# Designing a nanobody against TnpV

The target was the TnpV protein of the Pseudomonas aeruginosa group.

Target sequence: MQASQKPNAMQLPNDPMLTMDFEAMLLPELEQMPHWAQTYHQMLMELDPARLMQLSASGELQKHLMSHHDQMVDLELELMREWKLKHPAKENQTMQEAAGRNQQAKMHAKEVIREDMEKSIRLYALETSQKA

Starting nanobody, numbered sequentially rather than by an antibody scheme: QVKLEESGGGLVQAGGSLRLSCAASGSIFANSTMGWFRQAPGKEREFVADIKFSDGETYYADSVKGRFTIYRDNYKNTVYLQMNSLKPEDTAVYYCNAKHEYLTGDYWGQGTQVTVSS

All structures and binding effects here were computed, and only experiments could confirm them.

## The CDR3 edge and the CDR1 loop

Under G105R, in CDR3, the predicted interface became neither stronger nor weaker. The glycine had made no steady contact, while the arginine formed a salt bridge with target E78. An exposed charge pair often gains little over the same charges in water, which may explain the result. The starting nanobody remained the current lead.

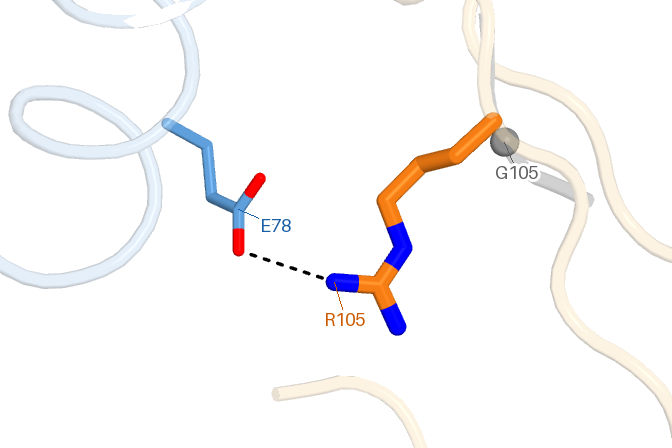
G105R beside target E78, with the old side chain in gray, the new one in orange and the target in blue. In every panel, a dashed line is a polar contact in that particular model; some don't hold up in repeat predictions, and the text doesn't count them.

When I28F, F29L and A30F in CDR1 were made together with G105R, the binder was predicted to bind far better. I28 had only grazed target S120, whereas F28 lay against target Y40, H68, M72, D116, M117 and S120, a largely aromatic and methionine-rich site suited to a nonpolar ring. L29 gave up the old packing on target M72 and L75 but made a backbone hydrogen bond to S120. F30 kept the alanine's contact with target K119 and added packing and a backbone bond at S120. R105 hardly reached target E78. Burial of F28 was a plausible source of the gain, though this design did not isolate it. All four substitutions were carried forward in the new lead.

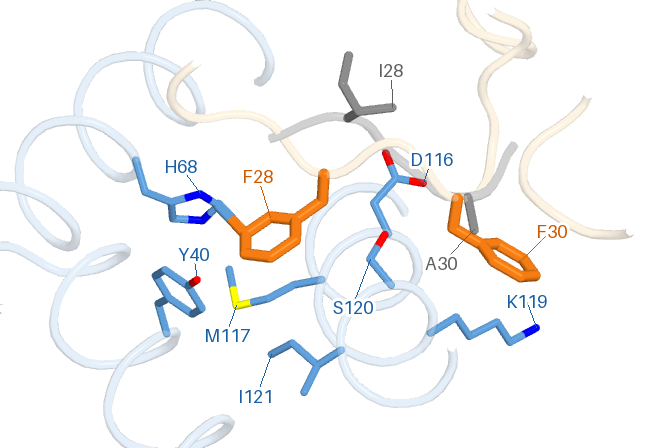
I28F and A30F near target Y40, H68, D116, M117, K119 and S120, with the old binder laid onto the new pose.

## CDR2 and the loops facing the target helices

The F53W variant, altered in CDR2, was a far weaker predicted binder than the current lead and was not kept. Both rings only brushed target L123. In the framework, binder N74 lost its packing on target Y124, and binder Y75 lost its contacts with target T128. The contacts at position 53 itself did not explain so large a drop.

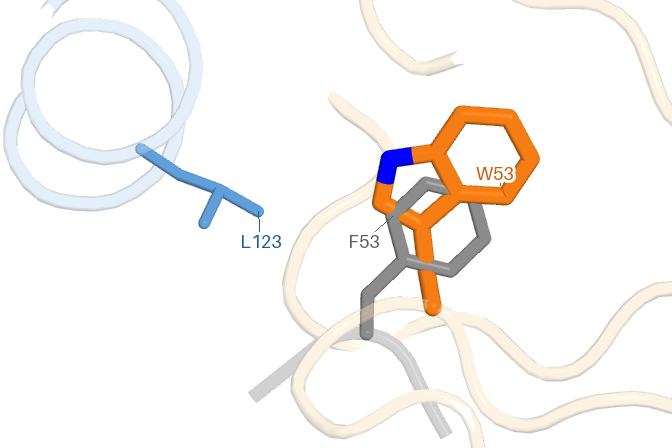
F53W beside target L123.

Under F30A and S32T in CDR1 and H100F in CDR3, the modelled interface became weaker, and the lead stood. A30 retained the contacts with target K119 and S120, though with less surface to bury, and neither serine nor threonine at 32 held a steady contact. F100 traded a hydrogen bond to target D116 for packing on target L75. Binder F28 also lost target Y40, and binder L29 lost its backbone bond, suggesting a less well seated CDR1.

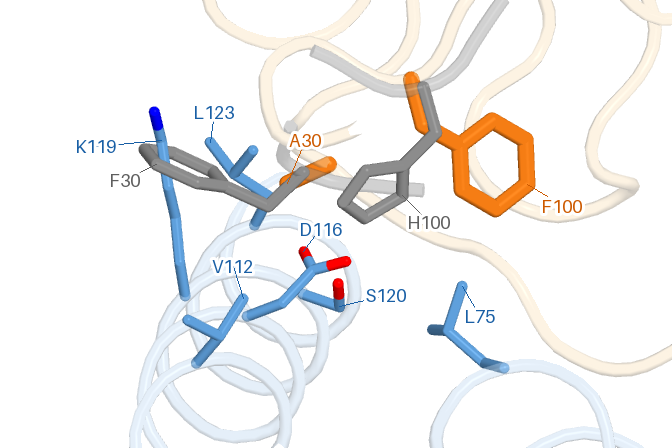
F30A and H100F among target L75, V112, D116, K119, S120 and L123.

With F28I in CDR1 and Y102S and T104S in CDR3, the binder was expected to bind far worse, and the design was dropped. No reliable pose emerged, so only the old contacts could be read. F28 had filled its site, Y102 had rested on target H108 and V112, and T104 had packed against and hydrogen-bonded to target E82. Every replacement was smaller, so lost packing was a reasonable inference.

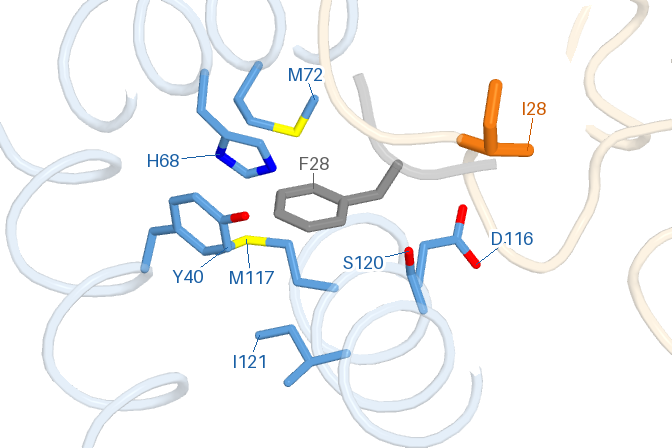
F28I with target Y40, H68, M72, D116, M117 and S120.

The variant carrying G26V, F28I and F30E in CDR1 and Y102L in CDR3 was a far weaker binder in the prediction and was set aside. The pose shifted. V26 packed on target D74, where the glycine had only skimmed that helix, and L102 lay on target V112 and D116. However, I28 and E30 left the sites their phenylalanines had occupied and scarcely touched target Q71. The new peripheral contacts apparently could not replace the CDR1 core.

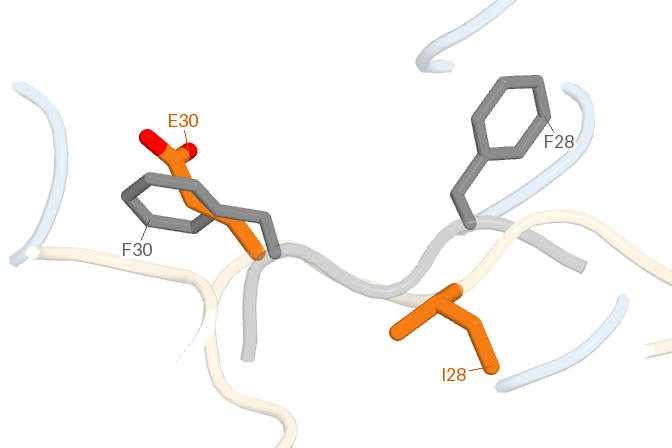
F28I and F30E, with the old binder laid onto the new pose and no target residue close enough to be drawn.

Under N31I in CDR1 and L103I and Y107F in CDR3, the computed interface became far weaker, with no dependable pose, and the lead was unchanged. N31 had hydrogen-bonded to target E115 and D116, and Y107 to target E78. Isoleucine and phenylalanine side chains cannot donate such bonds. L103 had packed on target E78, L79 and E82, a fit that different branching might disturb. The individual costs could not be separated.

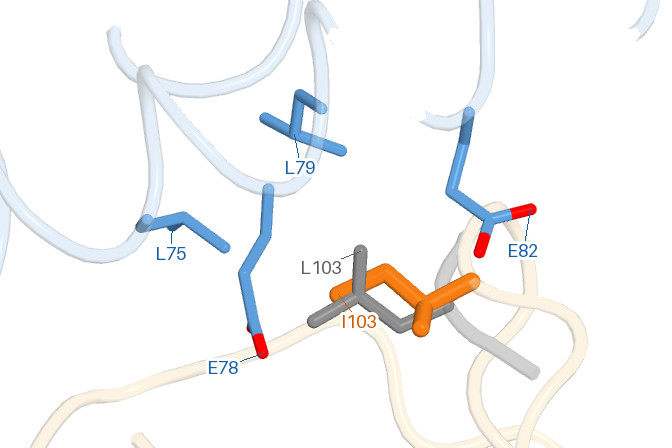
L103I with target L75, E78, L79 and E82.

When G26N, F30I and N31F in CDR1 were combined with Y102S in CDR3, the binder was predicted to bind worse, so none was kept. In a shifted pose, N26 gained a backbone bond to target Q71. I30 still packed on target K119 and S120, but its backbone bond moved to D116, and S102 retained only target V112. F31 found no steady partner where asparagine had bonded to the acidic pair. Binder F28 also lost target Y40 and S120, again suggesting poorer seating.

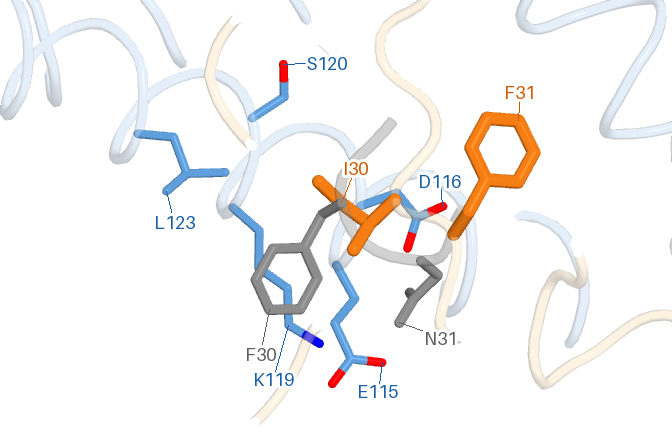
F30I and N31F near target E115, D116, K119, S120 and L123.

The variant with S32F in CDR1 and K99R and Y102G in CDR3 was a stronger predicted binder and became the current lead. Positions 32 and 99 had no steady target contact before or after. G102 abandoned the tyrosine's packing on target H108 and V112 and only grazed L79 and E82. Elsewhere, binder S25 and S27 gained hydrogen bonds to target Q71, and binder H100 packed on target L75. The benefit may have come indirectly, through loop shape, and no single substitution could be credited.

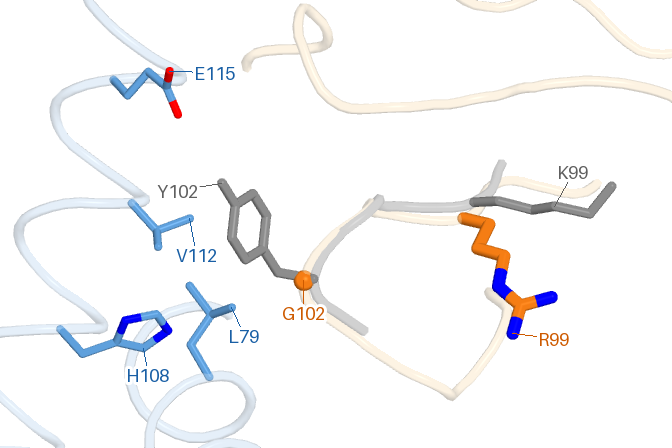
Y102G and K99R near target L79, H108, V112 and E115.

## The surface around target S120 and L123

Under L29R and F30E in CDR1 and T104L in CDR3, the predicted interface became far weaker, and the design was discarded. It yielded no trustworthy pose. L29 and F30 had both made backbone bonds to target S120, and charged side chains may have been hard to accommodate so close to the helix. L104 also lacked the hydroxyl that threonine had offered target E82.

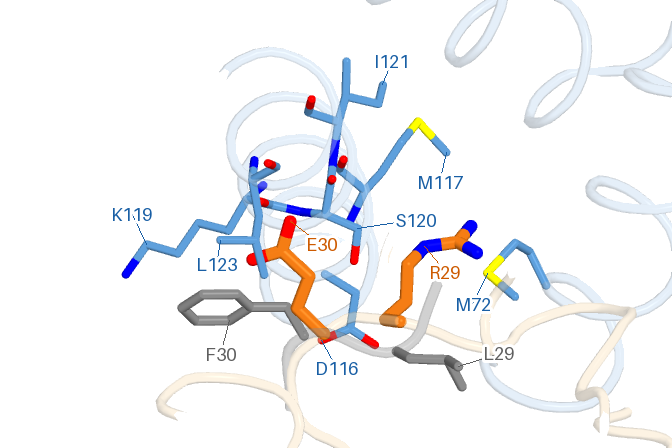
F30E and L29R near target M72, D116, M117, K119, S120 and L123, with the variant laid onto the earlier design's pose.

When F30T was made alone, the binder was expected to bind far worse, so F30 stayed. Threonine still packed on target K119 and S120 and hydrogen-bonded to the backbone of D116. Yet the backbone bonds from binder positions 29 and 30 to S120 disappeared, as did those linking binder S25 and S27 to target Q71. The large ring therefore seemed to help position the whole loop.

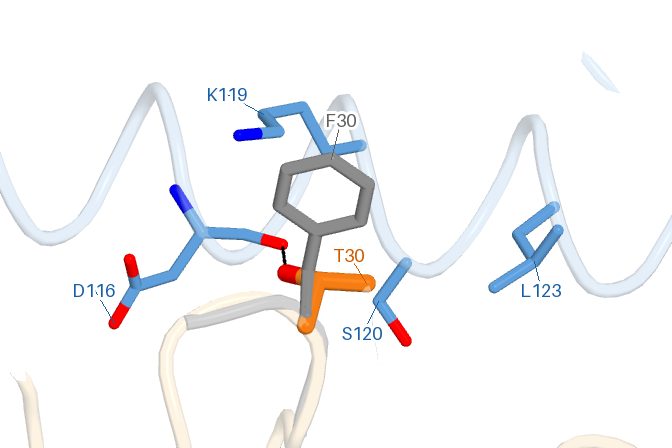
F30T with target D116, K119, S120 and L123.

The F53W variant of the current lead was a stronger binder in the prediction and became the new lead. As before, either ring only brushed target L123. Binder N31 lost its bond to target E115 and binder H100 its packing on target L75, so the contacts did not explain the gain. The same CDR2 substitution had been strongly unfavorable before S32F, K99R and Y102G were present, a warning that a result may not transfer between backgrounds.

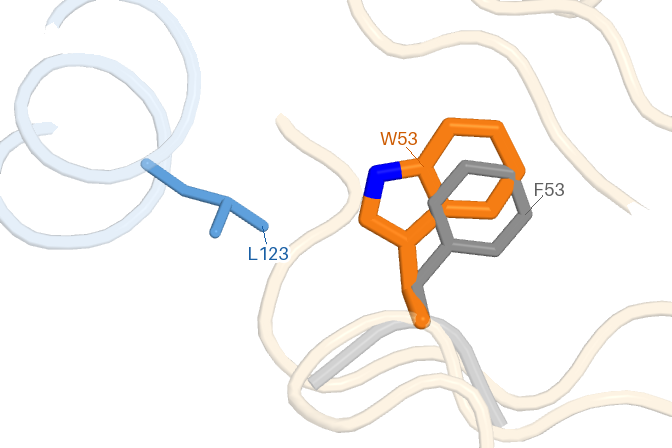
F53W next to target L123.

## The Y40 and M72 site and the E78 patch

Under F28Y in CDR1, S54N in CDR2 and L103I in CDR3, the modelled interface became far weaker, and the lead was retained. Y28 hydrogen-bonded to target D116 and Q71 but lost Y40 and M117, and neighboring binder residues lost their bonds to Q71 and S120. N54, like serine, barely reached target L123, while I103 kept the leucine's contacts and added target L75. The likeliest explanation was that the added hydroxyl drew the ring out of its site, although F28Y was not tested alone.

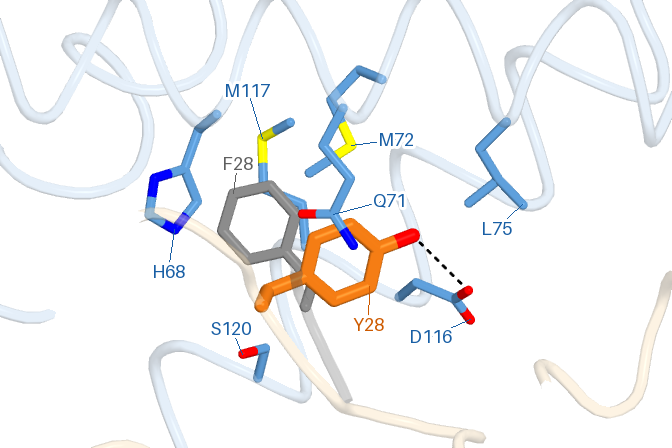
F28Y among target H68, Q71, M72, L75, D116, M117 and S120.

With F28R, L29T, F30Y and N31Y, all in CDR1, the binder was predicted to bind far worse and had no credible pose. This design put a charge in place of the buried F28 and altered the residues that had held target K119, S120, L123 and D116. Any of these changes could have unseated the loop, and none was carried forward.

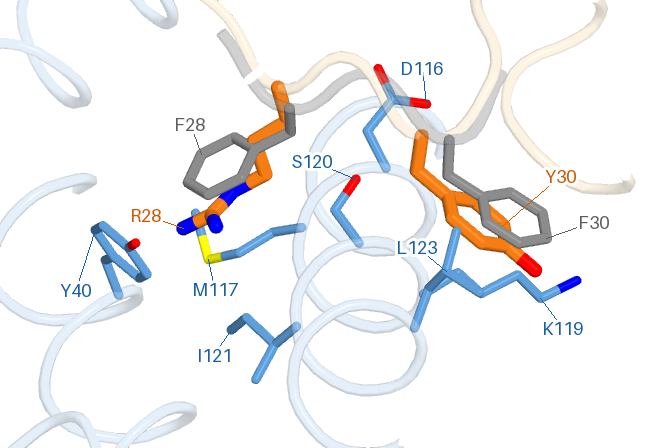
F28R and F30Y near target Y40, D116, M117, K119, S120 and L123, with the variant laid onto the earlier design's pose.

The variant with G26H, F28Q and L29G in CDR1 and R105H in CDR3 was a far weaker computed binder and was rejected. Its placement could not be resolved with confidence. G26 and R105 had touched the target only lightly, so the more probable causes were losing the F28 ring and loosening the backbone at 29, which had bonded to target S120.

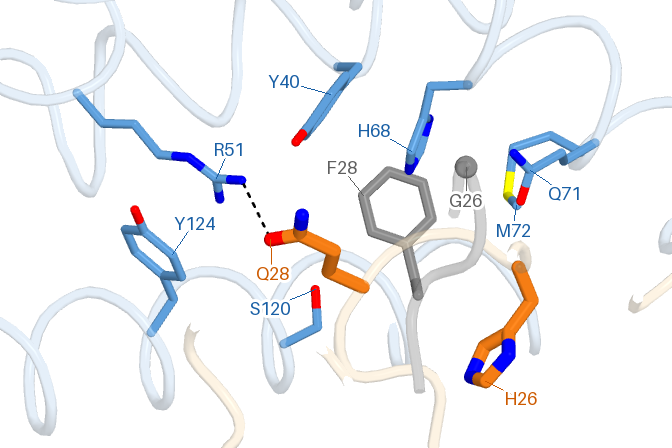
F28Q and G26H near target Y40, H68, Q71, M72 and S120.

Under S27D and L29S in CDR1 and L103N and Y107R in CDR3, the predicted interface became far weaker, again without a reliable pose, and the lead held. S27 had bonded to target Q71, L29 to S120 and Y107 to E78. Replacing both leucines with small polar residues may have removed support for CDR1 along with the nonpolar packing of L103 on target L79.

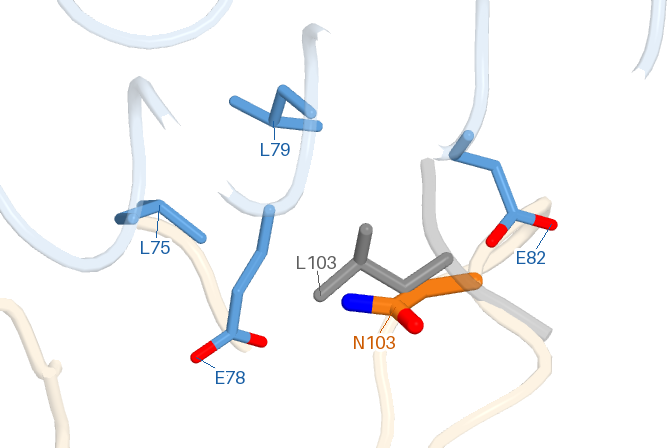
L103N with target L75, E78, L79 and E82, with the variant laid onto the earlier design's pose.

When Y107R was made alone, the binder was expected to bind about equally well, and the lead kept its tyrosine. A salt bridge to target E78 replaced a hydrogen bond and packing on the same residue, apparently an even trade. This suggested that the previous design had suffered mainly from its other substitutions.

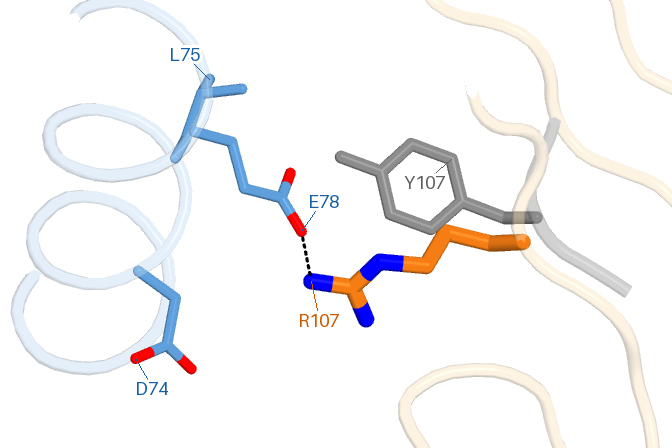
Y107R beside target D74, L75 and E78.

The F28Q variant was a far weaker predicted binder than the current lead and was not kept. This single CDR1 substitution was enough to leave no convincing pose. A flexible, polar amide presumably could not replace the flat nonpolar ring against target Y40, H68, M72 and M117, consistent with the poor showing of every design that replaced F28.

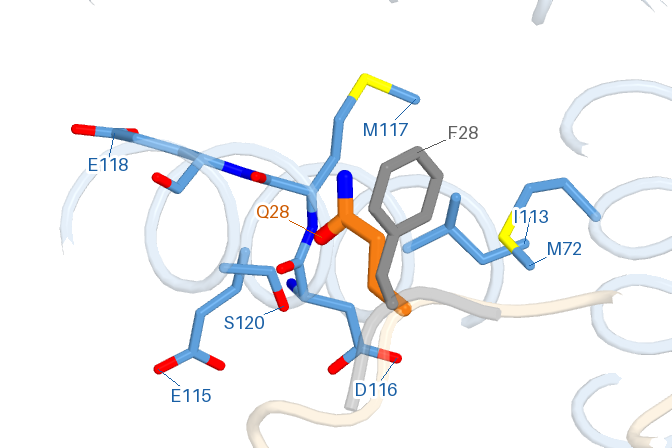
F28Q near target M72, D116, M117 and S120, with the variant laid onto the earlier design's pose.

## The whole interface

The best design carried I28F, F29L, A30F, S32F, F53W, K99R, Y102G and G105R. It was predicted to bind far better than the starting nanobody, with a confidently modelled interface.

Final sequence: QVKLEESGGGLVQAGGSLRLSCAASGSFLFNFTMGWFRQAPGKEREFVADIKWSDGETYYADSVKGRFTIYRDNYKNTVYLQMNSLKPEDTAVYYCNARHEGLTRDYWGQGTQVTVSS

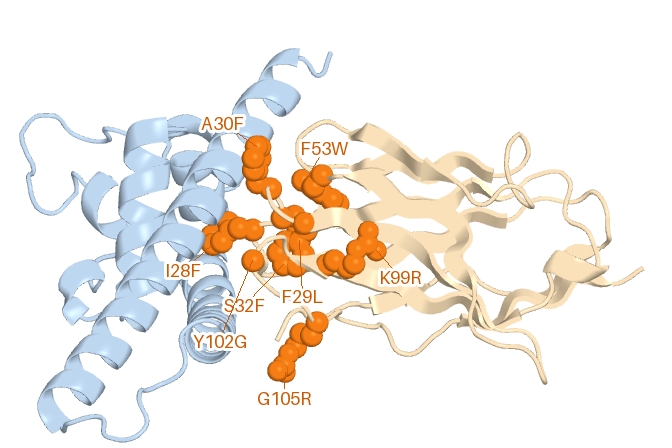
The final complex, with the target in pale blue, the binder in pale orange and the side chains that differ from the start as orange spheres.

Above all, the predictions favored phenylalanine at binder position 28, against target Y40, H68, M72 and M117, and at position 30, along target K119, S120 and L123. These were the positions where single substitutions showed the clearest side-chain preferences. With L29 between them, the rings appeared to hold the CDR1 backbone against target S120.

Around this core, the favored designs kept hydrogen-bonding residues: binder S27 for target Q71, N31 and H100 for target D116, and T104 for target E82. Binder L103 supplied nonpolar packing on target L79, while framework R72, N74 and Y75 met target L123, Y124 and E127. These preferences were less certain, since those residues were changed only in groups or not at all. Position 107 accepted tyrosine or arginine opposite target E78, position 102 did not need a large side chain, and tryptophan at 53 helped only in the later background.

The predictions argued against smaller, polar or charged replacements for either CDR1 phenylalanine, and against removing the hydrogen-bond donors that faced the target's acidic residues. They gave little reason to add salt bridges to target E78, and consistently favored keeping CDR1 seated over collecting extra contacts at the rim.